The starting design was an 85-residue minibinder set against a STAS domain-containing protein from Pseudonocardiaceae. It laid its first strand alongside the target's N-terminal strand and rested its first helix across a neighbouring target helix. All structures and outcomes here are model predictions, so experiments might show different effects on binding.

Target sequence: MTLYTKVEMDDDEATVTLTGYAGQEAVLTLDQLISAVALLPVRRLVFDLERLTALPSAGIRSLLMAHQTAGPGLRIEITGARGAVAETIQLSGFSGVSAPPIALVA

Starting design: NRIIAEMKVNFPPPGDEDLEEVQEAALEAARLYLEAIRRMPEKRRKKAKKEELEEELEKIQEELQEAAEKAKDKGIRISFRVEDD

Along the paired strands, binder Ile3, Ala5, Met7, Val9 and Phe11 made backbone hydrogen bonds with target Met9, Val7, Thr5, Leu3 and Met1, respectively. From the binder's helix, Gln23, Leu27, Leu34 and Ile37 met the target stretch running from Glu25 to Leu40.

## Trial 1: Y33L

Binder Tyr33 reached from the helix to hydrogen-bond with target Thr5. With Y33L, the modelled interface improved, and this variant became the working design.

The new leucine made no lasting contact with the target, so the contacts do not explain the gain. A smaller, nonpolar side chain may simply have fitted better between helix and strand.

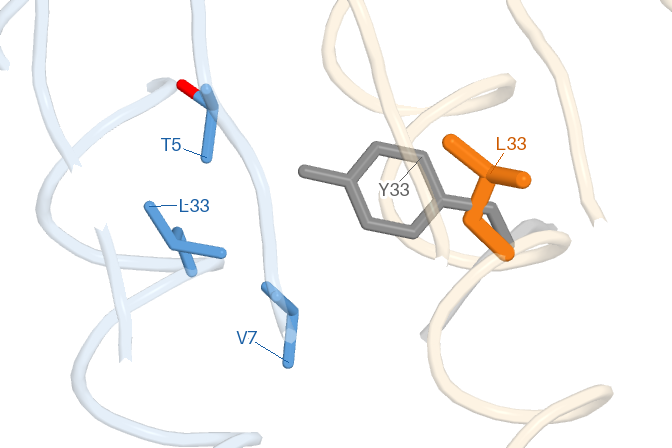
Y33L near target Thr5, Val7 and Leu33, with the old side chain in gray, the new one in orange and target residues in blue. Each close-up shows one of several predicted models, with close polar atoms joined by dashes; the text counts only contacts that most of the models share.

## Trial 2: V9I

V9I added one carbon to binder Val9, whose backbone paired with target Leu3. Predicted binding was essentially unchanged, and the substitution was not kept. Ile9 made the same pairing, as might be expected from another beta-branched, hydrophobic residue well suited to strands.

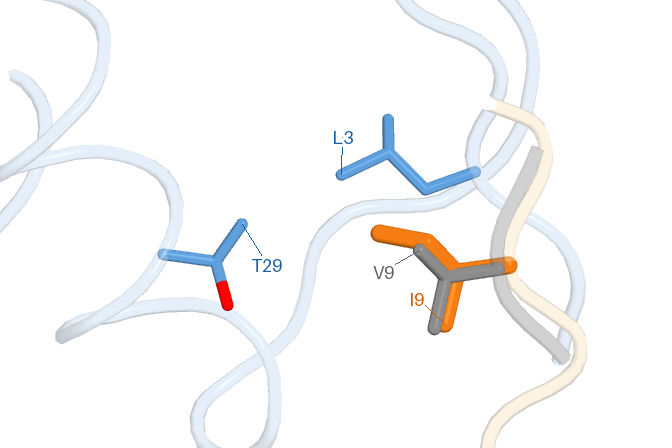
V9I beside target Leu3 and Thr29.

## Trial 3: M7A, Q23R, E24K

M7A shortened binder Met7, the strand partner of target Thr5. In the helix, Q23R replaced a glutamine that hydrogen-bonded to the backbone of target Glu25, and E24K reversed a charge with no steady partner. The modelled interface deteriorated sharply, and the set was dropped.

Ala7 stayed paired, but Arg23 lay against target Leu28 without the old hydrogen bond. Other helix contacts shifted, and binder Lys46 gained a salt bridge to target Asp11. The helix may have settled less favorably, though no single substitution can be blamed.

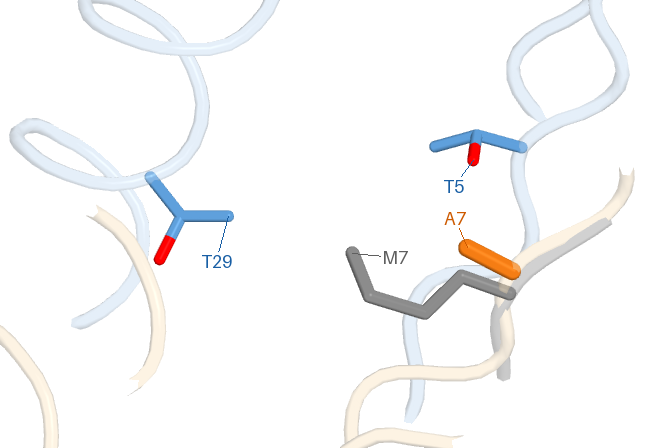
M7A with target Thr5 and Thr29.

## Trial 4: N1H, M7H, V9T

N1H changed the binder's first residue, which grazed target Met9 and Asp10, while M7H and V9T changed the strand partners of target Thr5 and Leu3. Together they were predicted to diminish binding greatly and were discarded.

All three new residues kept the old contacts, although binder Leu27 lost its backbone hydrogen bond to target Gln32. Added polarity beside target Leu3 is one possible cost, but the contacts leave the cause unclear.

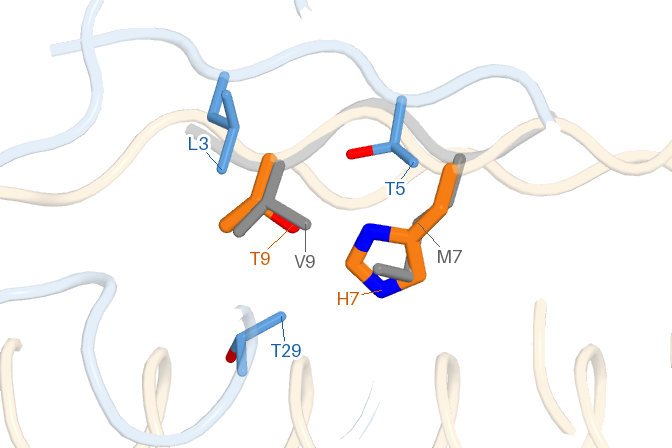
M7H and V9T near target Leu3, Thr5 and Thr29.

## Trial 5: I4M, K8L, V9Y

I4M, K8L and V9Y all fell in the binder's strand, where Ile4 touched target Lys6 and Glu8, Lys8 touched target Thr2, and Val9 paired with target Leu3. The modelled interface deteriorated badly, so the working design stood.

The old contacts at these positions survived, with Leu8 also reaching target Tyr4 and Tyr9 pressing against target Leu3 and Thr29. Extra contact need not mean a better fit, and the tyrosine ring may have crowded its site.

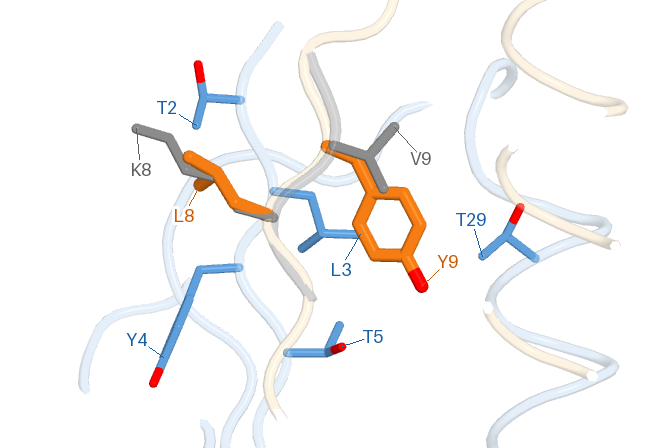
V9Y and K8L among target Thr2, Leu3, Tyr4, Thr5 and Thr29.

## Trial 6: R2Y, I3R, A5W

R2Y replaced binder Arg2, which formed a salt bridge with target Glu8 and touched Asp10. I3R and A5W changed the strand partners of target Met9 and Val7. The trio was predicted to diminish binding severely and was rejected.

The binder could no longer be placed reliably, leaving no contacts to interpret. Tyrosine cannot form the salt bridge, and tryptophan needs far more room than alanine, so either might have contributed.

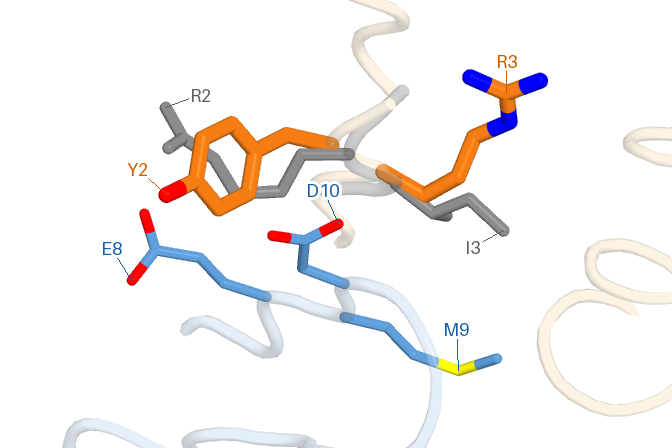
R2Y and I3R with target Glu8, Met9 and Asp10.

## Trial 7: A5I, P12E, L34F

A5I enlarged the binder residue paired with target Val7, P12E changed a loop proline with no regular target contact, and L34F put a ring where leucine met target Leu33 and Ala36. The modelled interface deteriorated drastically, and none was kept.

No dependable binding arrangement emerged. Added bulk at two interface positions is a plausible cause, as is a looser loop without its proline.

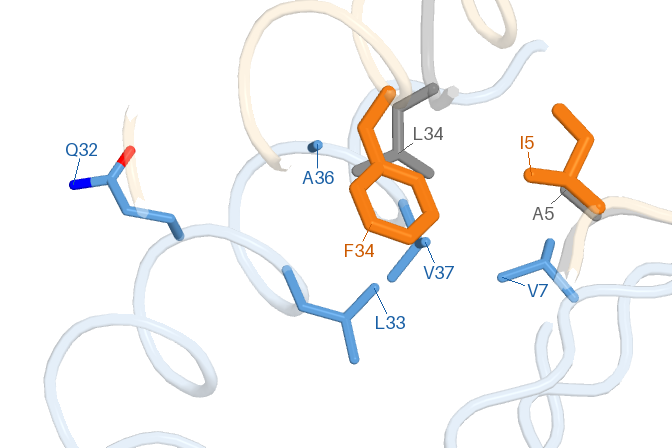
L34F and A5I near target Val7, Gln32, Leu33, Ala36 and Val37.

## Trial 8: V9F

V9F placed an aromatic ring on the binder position paired with target Leu3. This was predicted to diminish binding, and valine stayed.

Phe9 kept the pairing and added side-chain contact with target Leu3 and Thr29, as tyrosine had. Since isoleucine was tolerated, the site seems to prefer a compact, branched side chain to a ring.

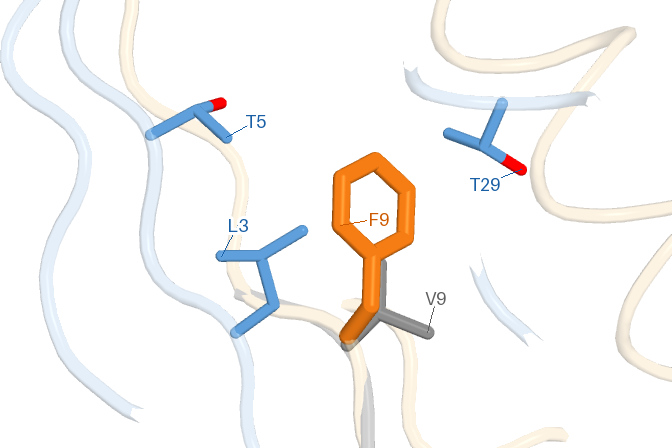
V9F beside target Leu3, Thr5 and Thr29.

## Trial 9: F11K

Binder Phe11 closed the strand pairing at target Met1 and rested against target Glu25 and Ala26. F11K was predicted to diminish binding greatly and was set aside.

This substitution alone left the binder's position uncertain. Although lysine might look like a good partner for target Glu25, the broad, nonpolar ring probably anchored this end of the strand in a way that a flexible, charged chain could not.

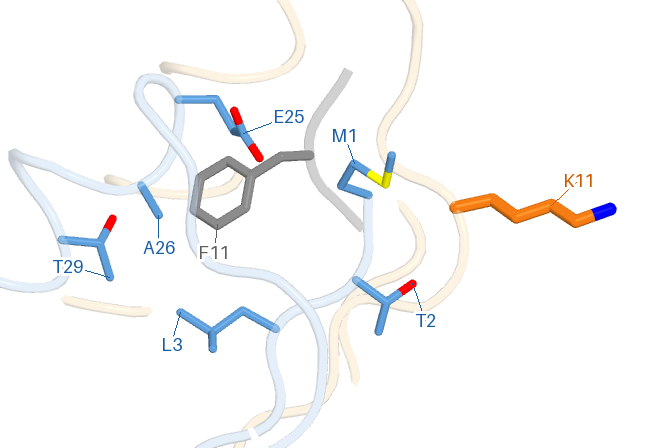
F11K, with the variant laid onto the earlier design's pose, near target Met1, Leu3, Glu25 and Ala26.

## Trial 10: A5Y

A5Y swapped a methyl group for a large aromatic side chain where the binder's backbone paired with target Val7. The modelled interface deteriorated steeply, so alanine remained.

Tyr5 stayed paired and leaned on target Val7, but the helix contacts were rearranged. Binder Ala26 and Ala30 now met the target helix, while Leu34 lost touch with target Leu33. The ring probably needed room that could be found only by shifting the binder.

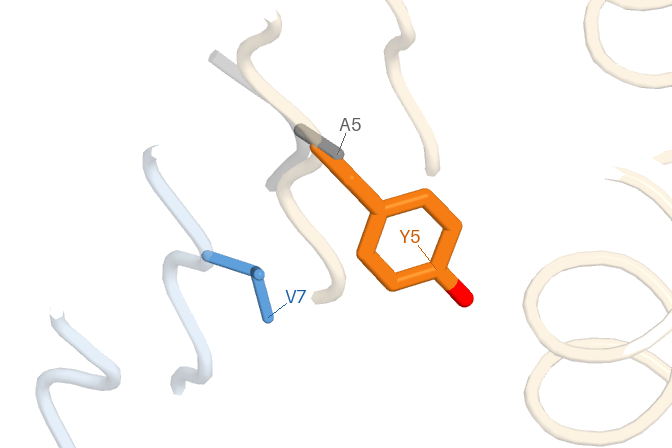
A5Y next to target Val7.

## Trial 11: M7S, N10T, L34M

M7S changed the binder's partner for target Thr5, N10T its hydrogen-bonding partner for target Thr2, and L34M the leucine touching target Leu33 and Ala36. The modelled interface came out about level, and the working design was retained.

Ser7 and Thr10 preserved their hydrogen bonds. Met34 extended its reach to target Val37 and Leu40, while binder Leu27 lost contact with target Leu28, so gains and losses may have cancelled. In this company, position 7 did not need a large hydrophobic residue.

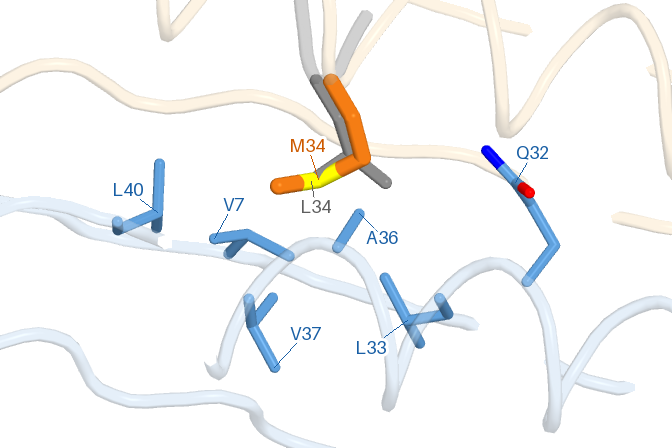
L34M among target Val7, Leu33, Ala36, Val37 and Leu40.

## Trial 12: R44K

Binder Arg44, in the helix, only brushed target Asp11. R44K left predicted binding about where it was and was not adopted. Lys44 kept the positive charge but had no persistent target contact, suggesting that the arginine's light touch had contributed little.

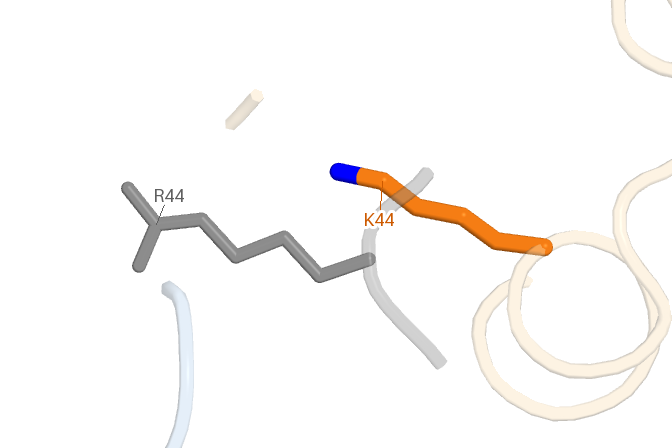
R44K, with the old binder laid onto the new pose and no target residue close enough to draw.

## Trial 13: I3R, L34D, E42K

I3R and L34D put charges at two hydrophobic binder positions, one paired with target Met9 and the other against target Leu33 and Ala36. E42K changed a helix residue with no steady target partner. The combination was predicted to diminish binding heavily and went no further.

Arg3 stayed paired, and Lys42 touched target Pro41. Asp34 hydrogen-bonded to target Gln32 and still met Ala36, but lost Leu33. Holding a charge against a nonpolar surface is costly, which may explain part of the decline.

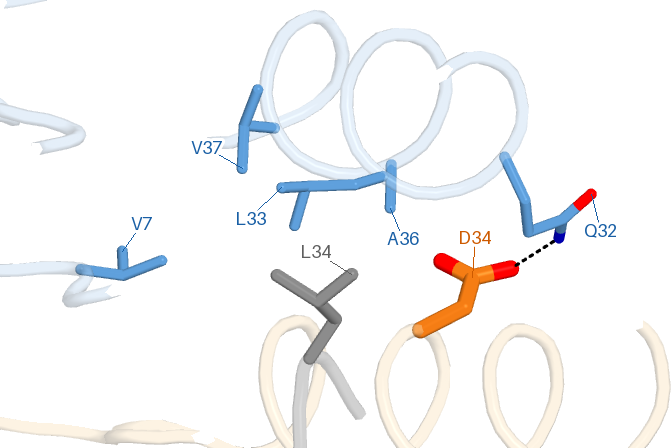
L34D near target Gln32, Leu33, Ala36 and Val37.

## Trial 14: A5P, N10K, R45Q

A5P put proline opposite target Val7, N10K replaced the binder asparagine that hydrogen-bonded to target Thr2, and R45Q changed an arginine that skimmed target Pro41. The modelled interface deteriorated greatly, and the variant was abandoned.

Pro5 retained a backbone hydrogen bond, but binder Ile3 came unpaired from target Met9. Lys10 only grazed target Met1 and Thr2, and Gln45 made no steady contact. Proline lacks an amide hydrogen and restricts the backbone, so it may have frayed the pairing.

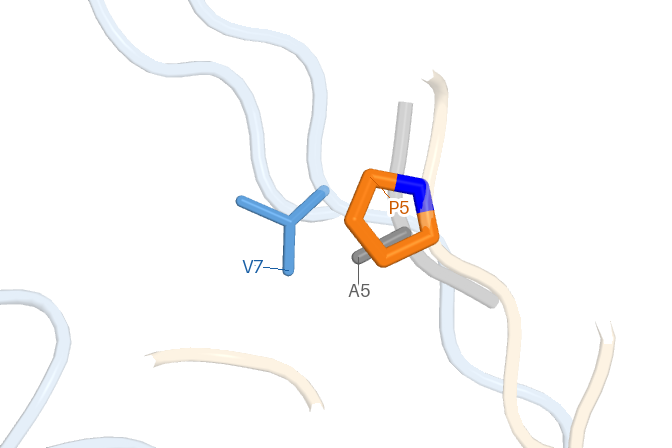
A5P opposite target Val7.

## Trial 15: M7N, V9K, R44K

M7N and V9K made the binder's partners for target Thr5 and Leu3 polar, and R44K again changed the arginine near target Asp11. This set was predicted to diminish binding sharply and was not carried forward.

The binder had no trustworthy placement. Because R44K alone was neutral and position 7 had accepted serine, a charge at position 9 is the leading suspect, though Asn7 cannot be excluded.

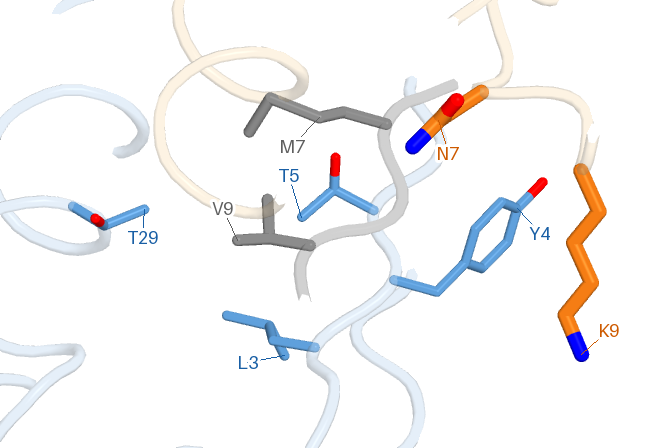
M7N and V9K with target Leu3, Tyr4, Thr5 and Thr29.

## Trial 16: V9I, I37V, P41A

V9I returned opposite target Leu3. With it came I37V, trimming a binder residue that touched target Val7 and Leu40, and P41A, replacing a helix proline with no steady target contact. The three were predicted to boost binding and all entered the working design.

Ile9 stayed paired, Val37 kept only target Leu40, and Ala41 now nestled against target Met9 and Pro41. Binder Leu34 traded target Leu33 for target Val37. Since V9I alone had been neutral, the helix substitutions probably mattered, perhaps by letting that end of the helix sit closer, but their effects were not separated.

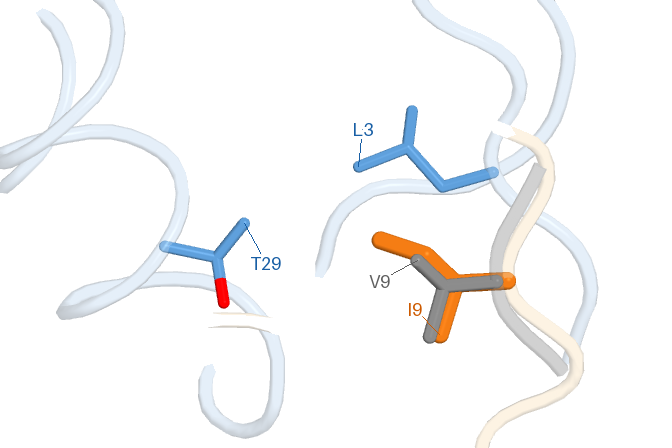
V9I with target Leu3 and Thr29.

## Trial 17: N1H

N1H, now on its own, changed the binder's terminal asparagine, which lightly touched target Met9 and Asp10. The modelled interface held about steady, and asparagine was kept. His1 made the same glancing contacts, and binder Leu34 picked up target Val7. A loosely held chain end probably has little influence here.

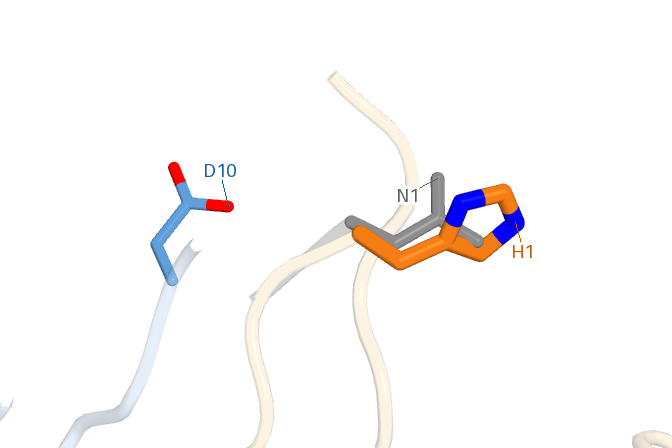
N1H beside target Asp10.

## Trial 18: E6K, F11I, L34N

E6K reversed the charge of binder Glu6, which hydrogen-bonded to target Tyr4 and lay against target Lys6. F11I replaced the residue paired with target Met1 and touching Leu3, Glu25 and Ala26, while L34N changed the leucine on target Ala36 and Val37. The modelled interface deteriorated severely, and all three were rejected.

The complex could not be modelled with confidence. Repulsion from target Lys6, loss of the ring and a polar group on a nonpolar patch could each have played a part.

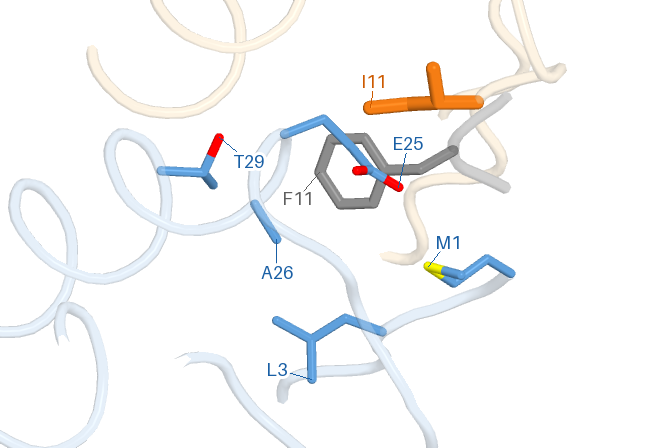
F11I near target Met1, Leu3, Glu25, Ala26 and Thr29.

## Trial 19: A30L, R31N, R44N

In the binder's helix, A30L enlarged an alanine that grazed target Thr29 and Gln32. R31N replaced an arginine resting on target Gln32, and R44N one that brushed target Asp10 and Asp11. Predicted binding hardly moved, so the working design stayed as it was.

Leu30 settled against target Thr29, Gln32 and Leu33, while Asn31 kept only a faint touch on Gln32 and Asn44 had no steady contact. The leucine's added packing may have offset the loss of the arginines.

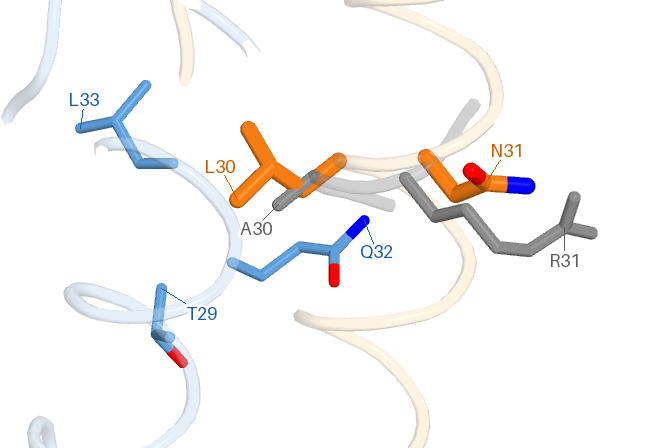
A30L and R31N with target Thr29, Gln32 and Leu33.

## The final design

The best design came from trial 16 and carried V9I, Y33L, I37V and P41A. Its modelled interface was confidently placed and greatly improved over the start.

Final design: NRIIAEMKINFPPPGDEDLEEVQEAALEAARLLLEAVRRMAEKRRKKAKKEELEEELEKIQEELQEAAEKAKDKGIRISFRVEDD

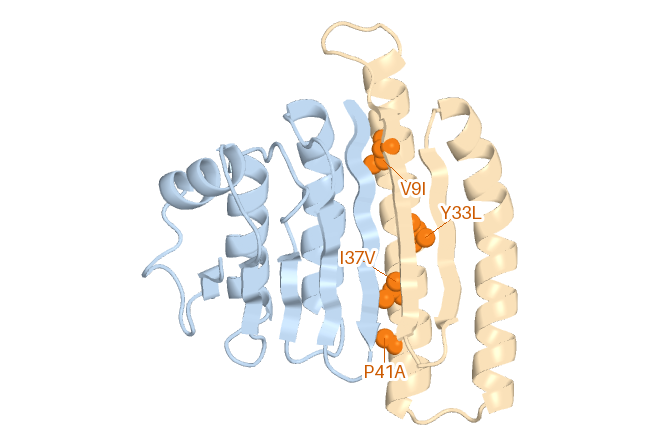
The final complex, with the target in pale blue, the binder in pale orange and side chains that differ from the start as orange spheres.

## What this target wants from a binder

The predictions favor a binder strand paired with the target's N-terminal strand through positions 3, 5, 7, 9 and 11. Intact pairing was not enough, because the side chains also had to fit. Single substitutions point to a small residue at 5, valine or isoleucine at 9, and phenylalanine at 11. Position 7 is less settled, with methionine retained and serine tolerated in one combination. The favored designs also kept binder Arg2, Glu6 and Asn10 as polar partners for target Glu8, Tyr4 and Thr2, though none was tested alone.

On the binder's helix, the predictions favor leucine over tyrosine at 33. Evidence from combinations supports leucine or methionine at 34 against target Ala36 and Val37, and the compact pair of binder Val37 and Ala41 near target Leu40, Pro41 and Met9. Binder positions 1 and 44 tolerated the single substitutions tried.

The clearest things to avoid are an aromatic ring at binder position 5 or 9 and lysine in place of Phe11. Proline within the paired strand, arginine at 3, and polar or charged residues at 9 or 34 also look unfavorable in the predictions, although they appeared only alongside other substitutions.